User: The target is a SnoaL-like domain-containing protein from Streptosporangiales.

Target sequence: MSDVLVALDRLRRAYNRHDLDALARCFGERGVVVAPDGVGEGGEEVASYYGTFFSAFPDTRVVIQSVVVSGDILVSEYTVTGTHKGPYLAPGGDVVEPTDRPIGFRVCSVSHVVNGLIASHRIFYDQLELVTQIRGYVCFDKPGDEGE

Starting minibinder: MYKDLSKEEKIEIIKKLAKKYNINKMLTEVYIEFIKSGIGPNENFEQFLELAIMIKYGPGIYKIEDYFEELVE

This is the structural model for those sequences.
Amino acid sequence: MSDVLVALDRLRRAYNRHDLDALARCFGERGVVVAPDGVGEGGEEVASYYGTFFSAFPDTRVVIQSVVVSGDILVSEYTVTGTHKGPYLAPGGDVVEPTDRPIGFRVCSVSHVVNGLIASHRIFYDQLELVTQIRGYVCFDKPGDEGE
Amino acid sequence: MYKDLSKEEKIEIIKKLAKKYNINKMLTEVYIEFIKSGIGPNENFEQFLELAIMIKYGPGIYKIEDYFEELVE
């Protein structure tokens, strides 16, 4: 089994156990996670990135849909599920208080693996897909609306 | 009950579901290898079942027990 597939398995299992220390150890010393809702470099910031999400969705799981490997690069498609049980910071700065609504959204990630550790994990998904599940609507105006 | 299945029965179900739902071949082989090697065999089988449920019914939180009999028909 290739190093990239082993790295994916470790990340998936750490995520699904909500094991922040194991999640951080999936990354190289200067490894980065980059996502629409945040970035993290190094173990502490990686753990903080995932920990924030786990606080909002403490039953979240990842289910891998497909994988493509090319050398040290892994592309994975997966579904993130959970129940909205904690405050969630939505795009634009609003905090959405827990709604008990379920979430399920599709994600694609591109990961670069070096020596069995993730050097970069770039996460791509539609934040509208997530936000509309917990709020039921989208607001494009920020606090201090343009006022017309 | 899916929790009582042998390793061989789990693998056969994975192959059937992968064909039925056109699941990524590389991913299917990874799950089969985990089950053969005893690496989280129950957890990995459940994840594969959850994948099949999500393909059929869309993203969501599912109790595998409620869908298992239908899946393996």
């Amino acid at each position: 089994m290739s190093d990239v597939l082993v790295a994916l398995d470790r990340l998936r299992r750490a995520y699904n156990r909500h094991d922040l220390d194991a999640l951080a150890r999936c990354f190289g010393e200067r490894g980065v996670v980059v996502a629409p809702d945040g970035v993290g470099e190094g173990g502490e910031e990686v753990a903080s990135y995932y920990g924030t999400f786990f606080s909002a969705f403490p039953d979240t799981r990842v289910v891998i849909q497909s994988v493509v490997v090319s050398g040290d690069i892994l592309v994975s498609e997966y579904t993130v599920t959970g129940t909205h049980k904690g405050p969630y910071l939505a795009p634009g700065g609003d905090v959405v208080e827990p709604t008990d609504r379920p979430i399920g959204f599709r994600v694609c990630s591109v990961s670069h693996v070096v020596n069995g550790l993730i050097a970069s994990h770039r996460i791509f998904y539609d934040q509208l897909e997530l936000v509309t599940q917990i709020r039921g609507y989208v607001c494009f105006d920020k606090p201090g609306d343009e006022g017309e | 009950m899916y929790k009582d299945l042998s390793k061989e029965e789990k693998i056969e179900i994975i192959k059937k579901l992968a064909k039925k739902y056109n699941i990524n071949k590389m991913l299917t082989e990874v799950y089969i290898e985990f089950i053969k090697s005893g690496i989280g065999p129950n957890e990995n089988f459940e994840q594969f079942l959850e994948l099949a449920i999500m393909i059929k019914y869309g993203p969501g939180i599912y109790k595998i027990e409620d869908y298992f009999e239908e899946l393996v028909e």

Model: All structures and binding outcomes discussed here are computed predictions, not measurements.

User: The binder's Asn24, in a loop, rests against target Ser66. How does N24D alter recognition of the target?

Model: Predicted recognition improves, and this mutant becomes the reference. Asp24 still touches Ser66, while binder Glu43 gains a salt bridge to target Arg17 and binder Leu27 loses target Val67. The negative charge may stabilise the start of the binder's second helix.

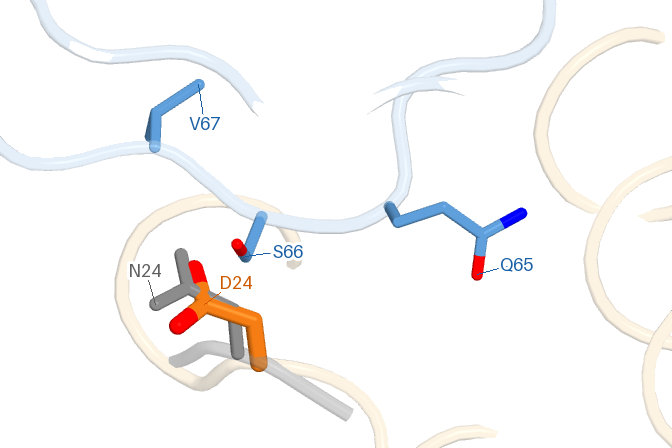
N24D beside target Gln65, Ser66 and Val67, with the old side chain gray, the new one orange and target residues blue. Each close-up shows one of several predicted models, with close polar atoms joined by dashes; the text follows the consensus of the predictions, so the two can differ.

User: Binder loop residue Ile61 touches target Asp59 and Gly82. Would I61V leave binding unaffected?

Model: Yes, predicted binding is essentially unaffected, so the reference keeps isoleucine. Valine retains only Gly82, and binder Met54 picks up target Thr81. The extra methyl group of isoleucine seems dispensable.

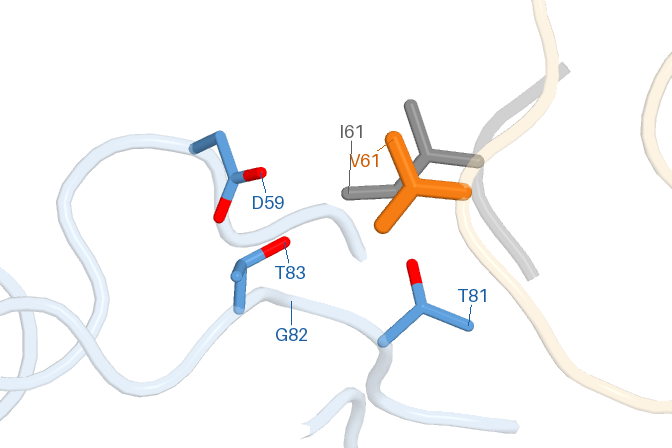
I61V near target Asp59, Thr81, Gly82 and Thr83.

User: In the binder's third helix, Gln47 hydrogen-bonds to target Arg12, Asn16 and the Val62 backbone. Binder Glu50 forms a salt bridge with target Arg61 and touches Val63. How do Q47N and E50L together change affinity?

Model: They are predicted to raise it, and both enter the reference. Asn47 lies against Arg12 and Val63 and bonds to the target's Ile64 backbone, while Leu50 meets Arg61 and Val63. Binder Tyr31 also gains a hydrogen bond to Arg12. Leucine may suit the nonpolar surface of valine and the arginine stem, but this mutant cannot separate the two mutations.

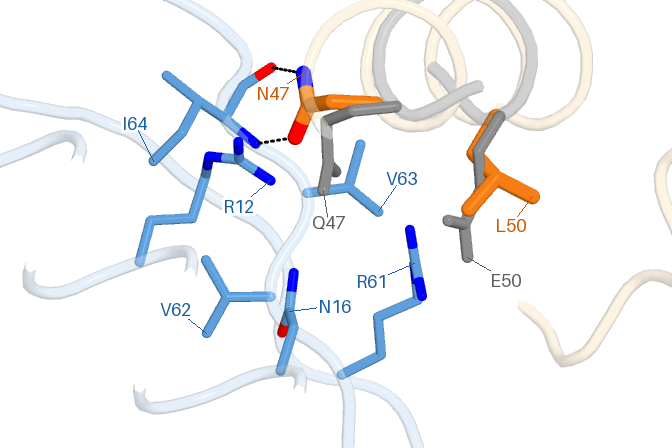
Q47N and E50L with target Arg12, Asn16 and Arg61 through Ile64.

User: Thr28, in the binder's second helix, has no steady target contact. What does T28V do to recognition?

Model: Predicted recognition worsens sharply, with no reliable placement of the binder. Contacts do not explain this, though the threonine hydroxyl might support the binder's own fold.

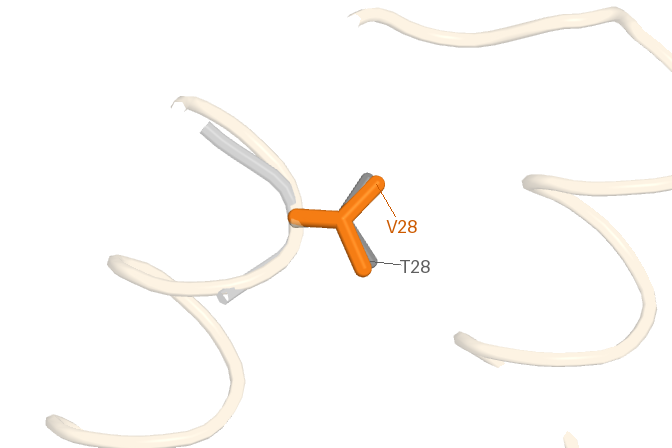
T28V laid onto the reference pose, with no target residue close enough to draw.

User: Glu46, in the binder's third helix, forms a salt bridge with target Arg61. Is it true that E46W would leave binding unaffected?

Model: No, binding is expected to drop steeply, and the complex becomes uncertain. A bulky, neutral ring probably cannot replace the charge pairing.

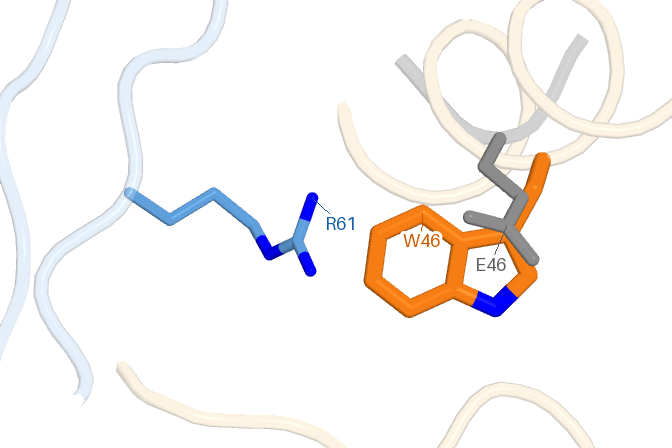
E46W beside target Arg61.

User: Binder Ile61 now lies against target Thr81 and Gly82. How does I61H change affinity?

Model: Predicted affinity falls greatly, and no trustworthy binding arrangement emerges. Since valine is tolerated, this spot may prefer an aliphatic side chain to a polar ring.

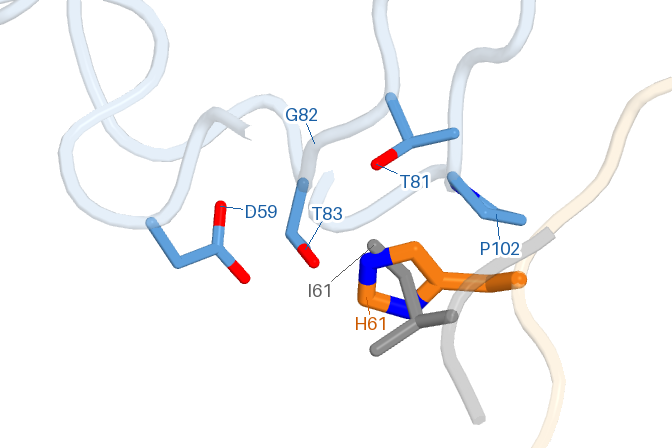
I61H among target Asp59, Thr81, Gly82, Thr83 and Pro102.

User: Binder Asp24 touches target Ser66, and binder Tyr31, in the second helix, bonds to target Arg12. How do D24P and Y31H alter recognition?

Model: Modelled recognition is far worse, with the binder's position unresolved. Proline could distort the loop, and histidine may not reach Arg12. Either or both could be responsible.

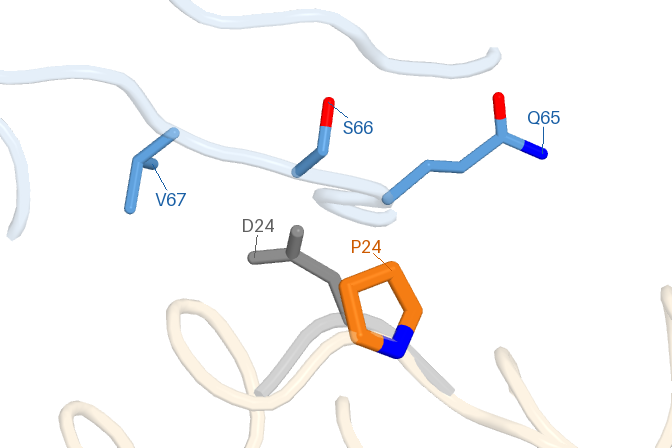
D24P laid onto the reference pose near target Gln65, Ser66 and Val67.

User: Would D24N alone, restoring the binder's original residue beside target Ser66, leave binding unaffected?

Model: No, predicted binding drops heavily, and the binder's placement is unreliable. Asparagine is nearly the same size as aspartate, which suggests that charge matters.

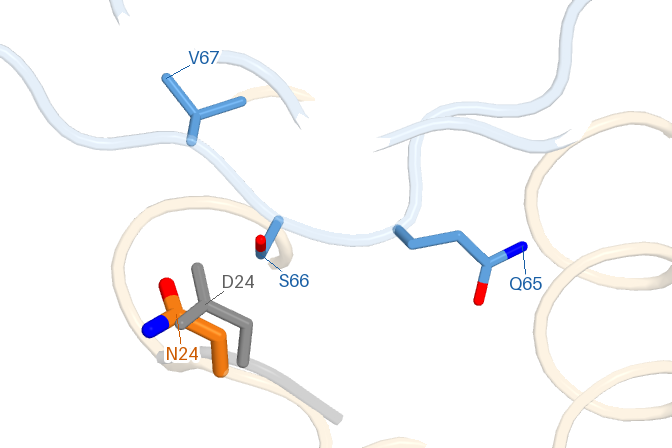
D24N beside target Gln65, Ser66 and Val67.

User: Phe48, in the binder's third helix, makes no lasting contact with the target. How does F48M change affinity?

Model: It raises predicted affinity greatly and joins the reference. Met48 has no steady target contact either, but binder Asn47 now nestles against target Ile64, while binder Asn44 loses a hydrogen bond to target Asp9. The benefit is presumably indirect: flexible methionine may let the helices settle better against the target.

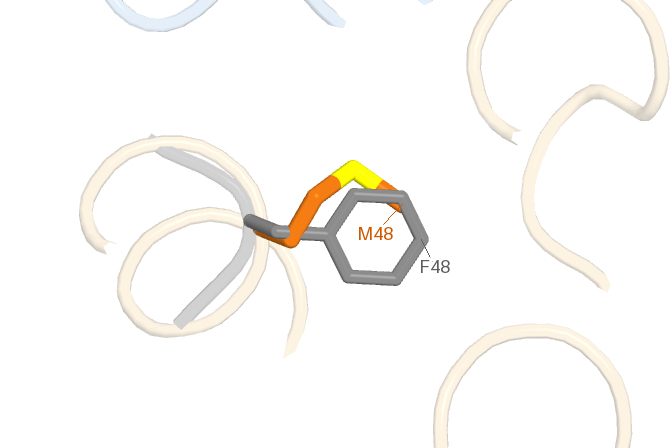
F48M, with no target residue close enough to draw.

User: Val30, in the binder's second helix, touches target Leu5, and binder loop residue Pro59 touches target Gly104. How do V30L and P59V affect recognition?

Model: Predicted recognition is much worse. Both contacts persist and Val59 adds target Thr79, but binder Met26, Leu27 and Phe34 lose target Val69, Val67 and Leu5, respectively. The larger leucine might push the helix away, or losing proline might loosen the loop.

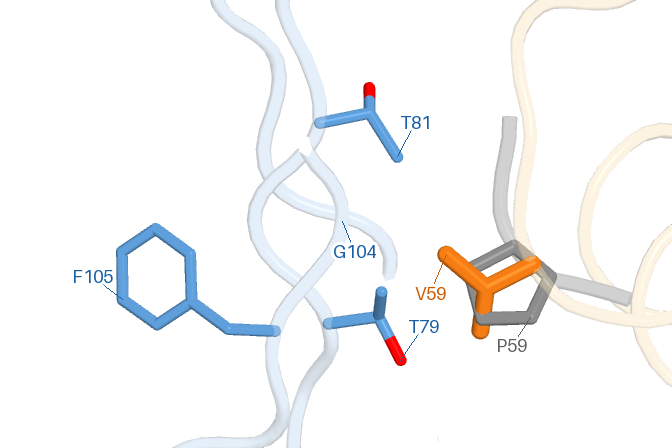
P59V near target Thr79, Thr81, Gly104 and Phe105.

User: Binder Asn47 touches target Val63 and Ile64, bonding to the latter's backbone, and binder Leu50 covers target Arg61 and Val63. Would reverting both, with N47Q and L50E, leave binding unaffected?

Model: No, computed binding drops sharply. Gln47 bonds to target Arg12 and the Val62 backbone, and Glu50 pairs with Arg61, but binder Glu46 loses its own bridge to that arginine. The glutamates may compete for one partner, giving up leucine's nonpolar contact for little return.

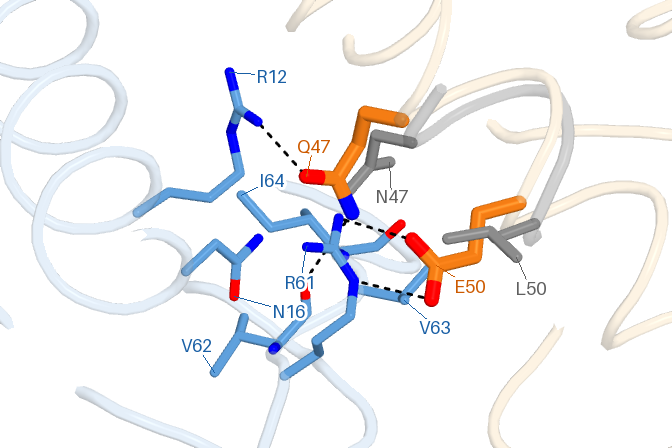
N47Q and L50E with target Arg12, Asn16 and Arg61 through Ile64.

User: Met26, in the binder's second helix, lies against target Val67 and Val69. How does M26K change affinity?

Model: Predicted affinity is about the same, and the reference keeps methionine. Lys26 holds Val67 but loses Val69. Its hydrocarbon stem probably supplies enough of the same packing.

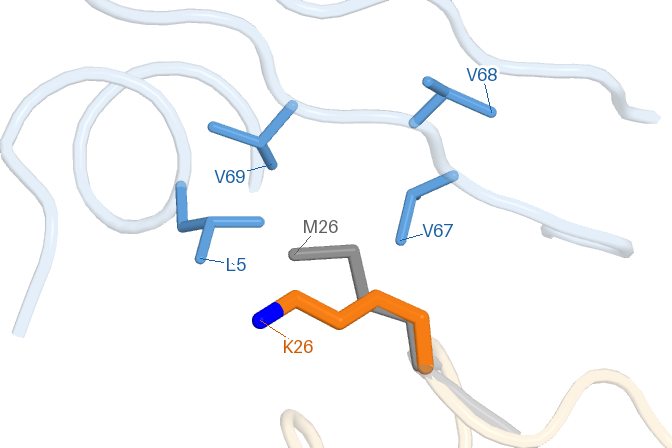
M26K near target Leu5, Val67, Val68 and Val69.

User: Binder Tyr31 bonds to target Arg12, and binder Leu50 meets target Arg61 and Val63. How do Y31F and L50E alter recognition?

Model: It worsens greatly in the prediction. Without the hydroxyl, Phe31 loses the Arg12 bond and touches target Ile64. Glu50 again takes over the Arg61 bridge from binder Glu46. Both mutants that reintroduce Glu50 fare badly, so the cost of Y31F itself is unclear.

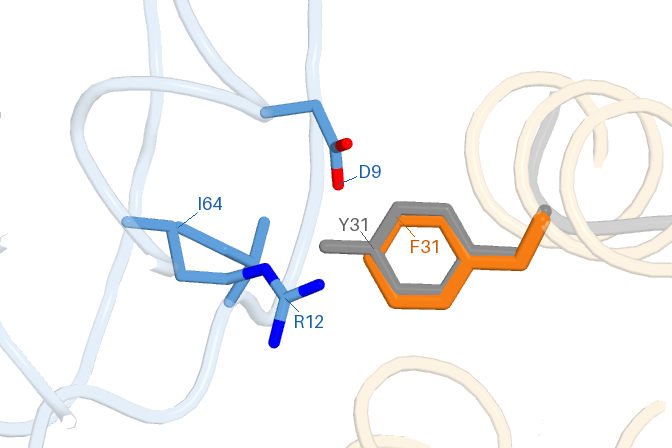
Y31F with target Asp9, Arg12 and Ile64.

User: With Met48 in the binder, its Asp24 still touches target Ser66. Would D24N leave binding unaffected in this setting?

Model: No, predicted binding again falls steeply. Asn24 keeps the Ser66 contact, so contacts do not explain the loss, and charge remains the likely cause.

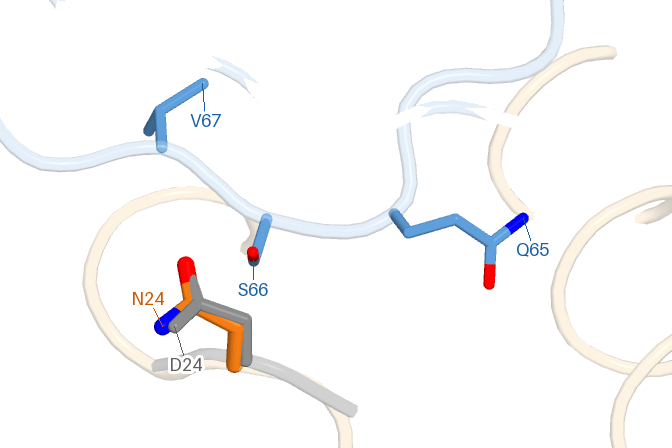
D24N next to target Gln65, Ser66 and Val67.

User: Leu27, in the binder's second helix, rests on target Ile64, Gln65 and Val67. How does L27K change affinity?

Model: Predicted affinity is far lower, with no dependable complex. Lysine probably puts a charge into a largely nonpolar patch.

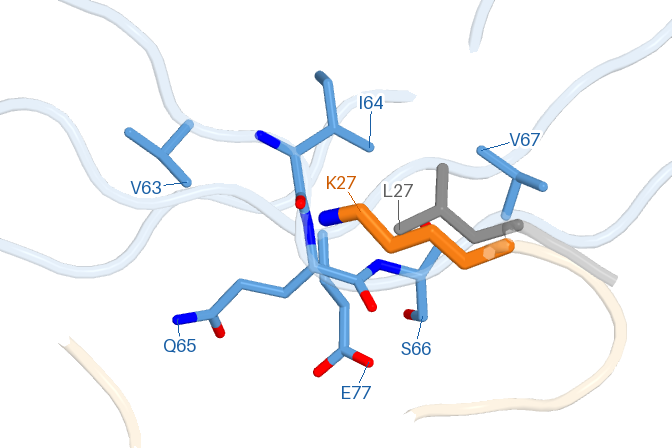
L27K laid onto the reference pose near target Val63 through Val67 and Glu77.

User: Binder Asn47 touches target Val63 and Ile64 and bonds to the Ile64 backbone. How does N47Q alone alter recognition?

Model: Predicted recognition worsens. Gln47 keeps those contacts, including the backbone bond, and adds target Arg12, but binder Phe34 loses target Leu5 and binder Glu46 loses target Arg61. The longer side chain may shift how the binder sits. The drop is larger when L50E accompanies it, suggesting that Leu50 contributes too.

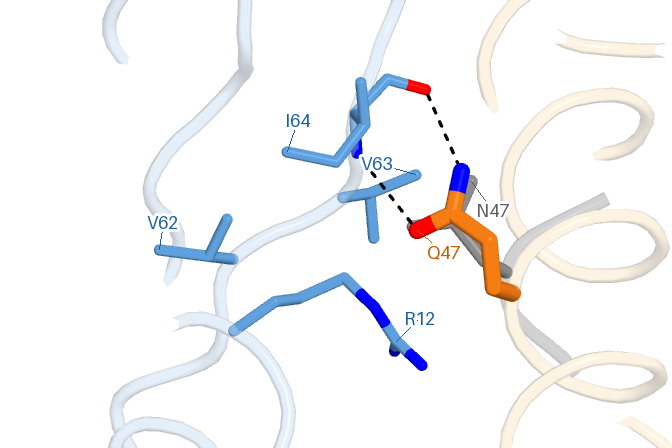
N47Q with target Arg12, Val62, Val63 and Ile64.

User: Would D24Q, replacing the binder aspartate that touches target Ser66, leave binding unaffected?

Model: No, expected binding drops greatly, and the binder cannot be placed with confidence. Glutamine is neutral and longer, consistent with a preference for a short, acidic residue.

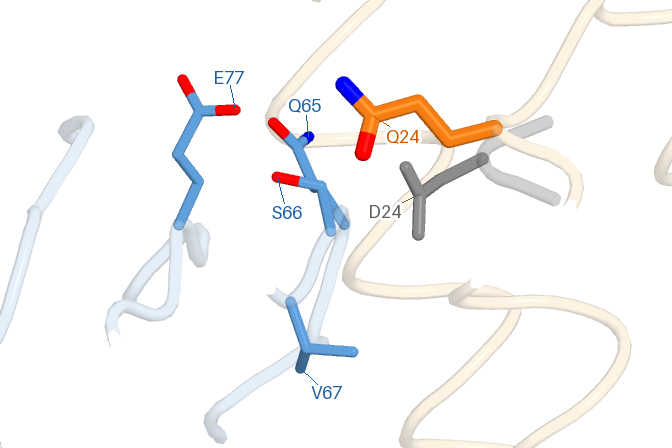
D24Q laid onto the reference pose near target Gln65, Ser66, Val67 and Glu77.

User: Which design is best overall, and what does this target want from a binder?

Model: The best carries N24D, Q47N, F48M and E50L. It is predicted to bind far better than the start, with a confidently modelled interface.

Final sequence: MYKDLSKEEKIEIIKKLAKKYNIDKMLTEVYIEFIKSGIGPNENFENMLLLAIMIKYGPGIYKIEDYFEELVE

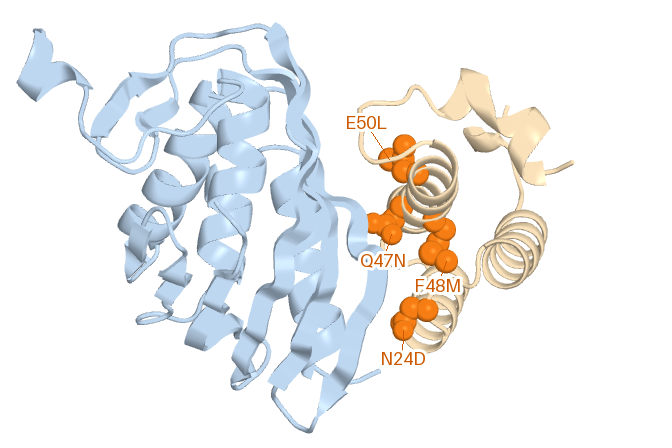
The final complex, with the target pale blue, the binder pale orange and side chains that differ from the start as orange spheres.

The predictions favor nonpolar binder residues along the target's strands: Leu27 on Ile64 and Val67, and Leu50 and Met54 on Val63. Binder Val30 and Phe34 cover Leu5 in a target helix. Among the binder's polar residues, the predictions favor Asp24 beside target Ser66, Glu46 paired with target Arg61, and the short Asn47 bonded to the target's Ile64 backbone. Binder Tyr31 and Asn44 bond to target Arg12, though their separate worth is untested.

Away from the contact surface, the binder's Thr28 and Met48 are preferred. Position 26 tolerates lysine and position 61 valine. The predictions argue against neutral amides at 24, lysine at 27, valine at 28, tryptophan at 46, glutamine at 47, glutamate at 50, histidine at 61, and V30L combined with P59V.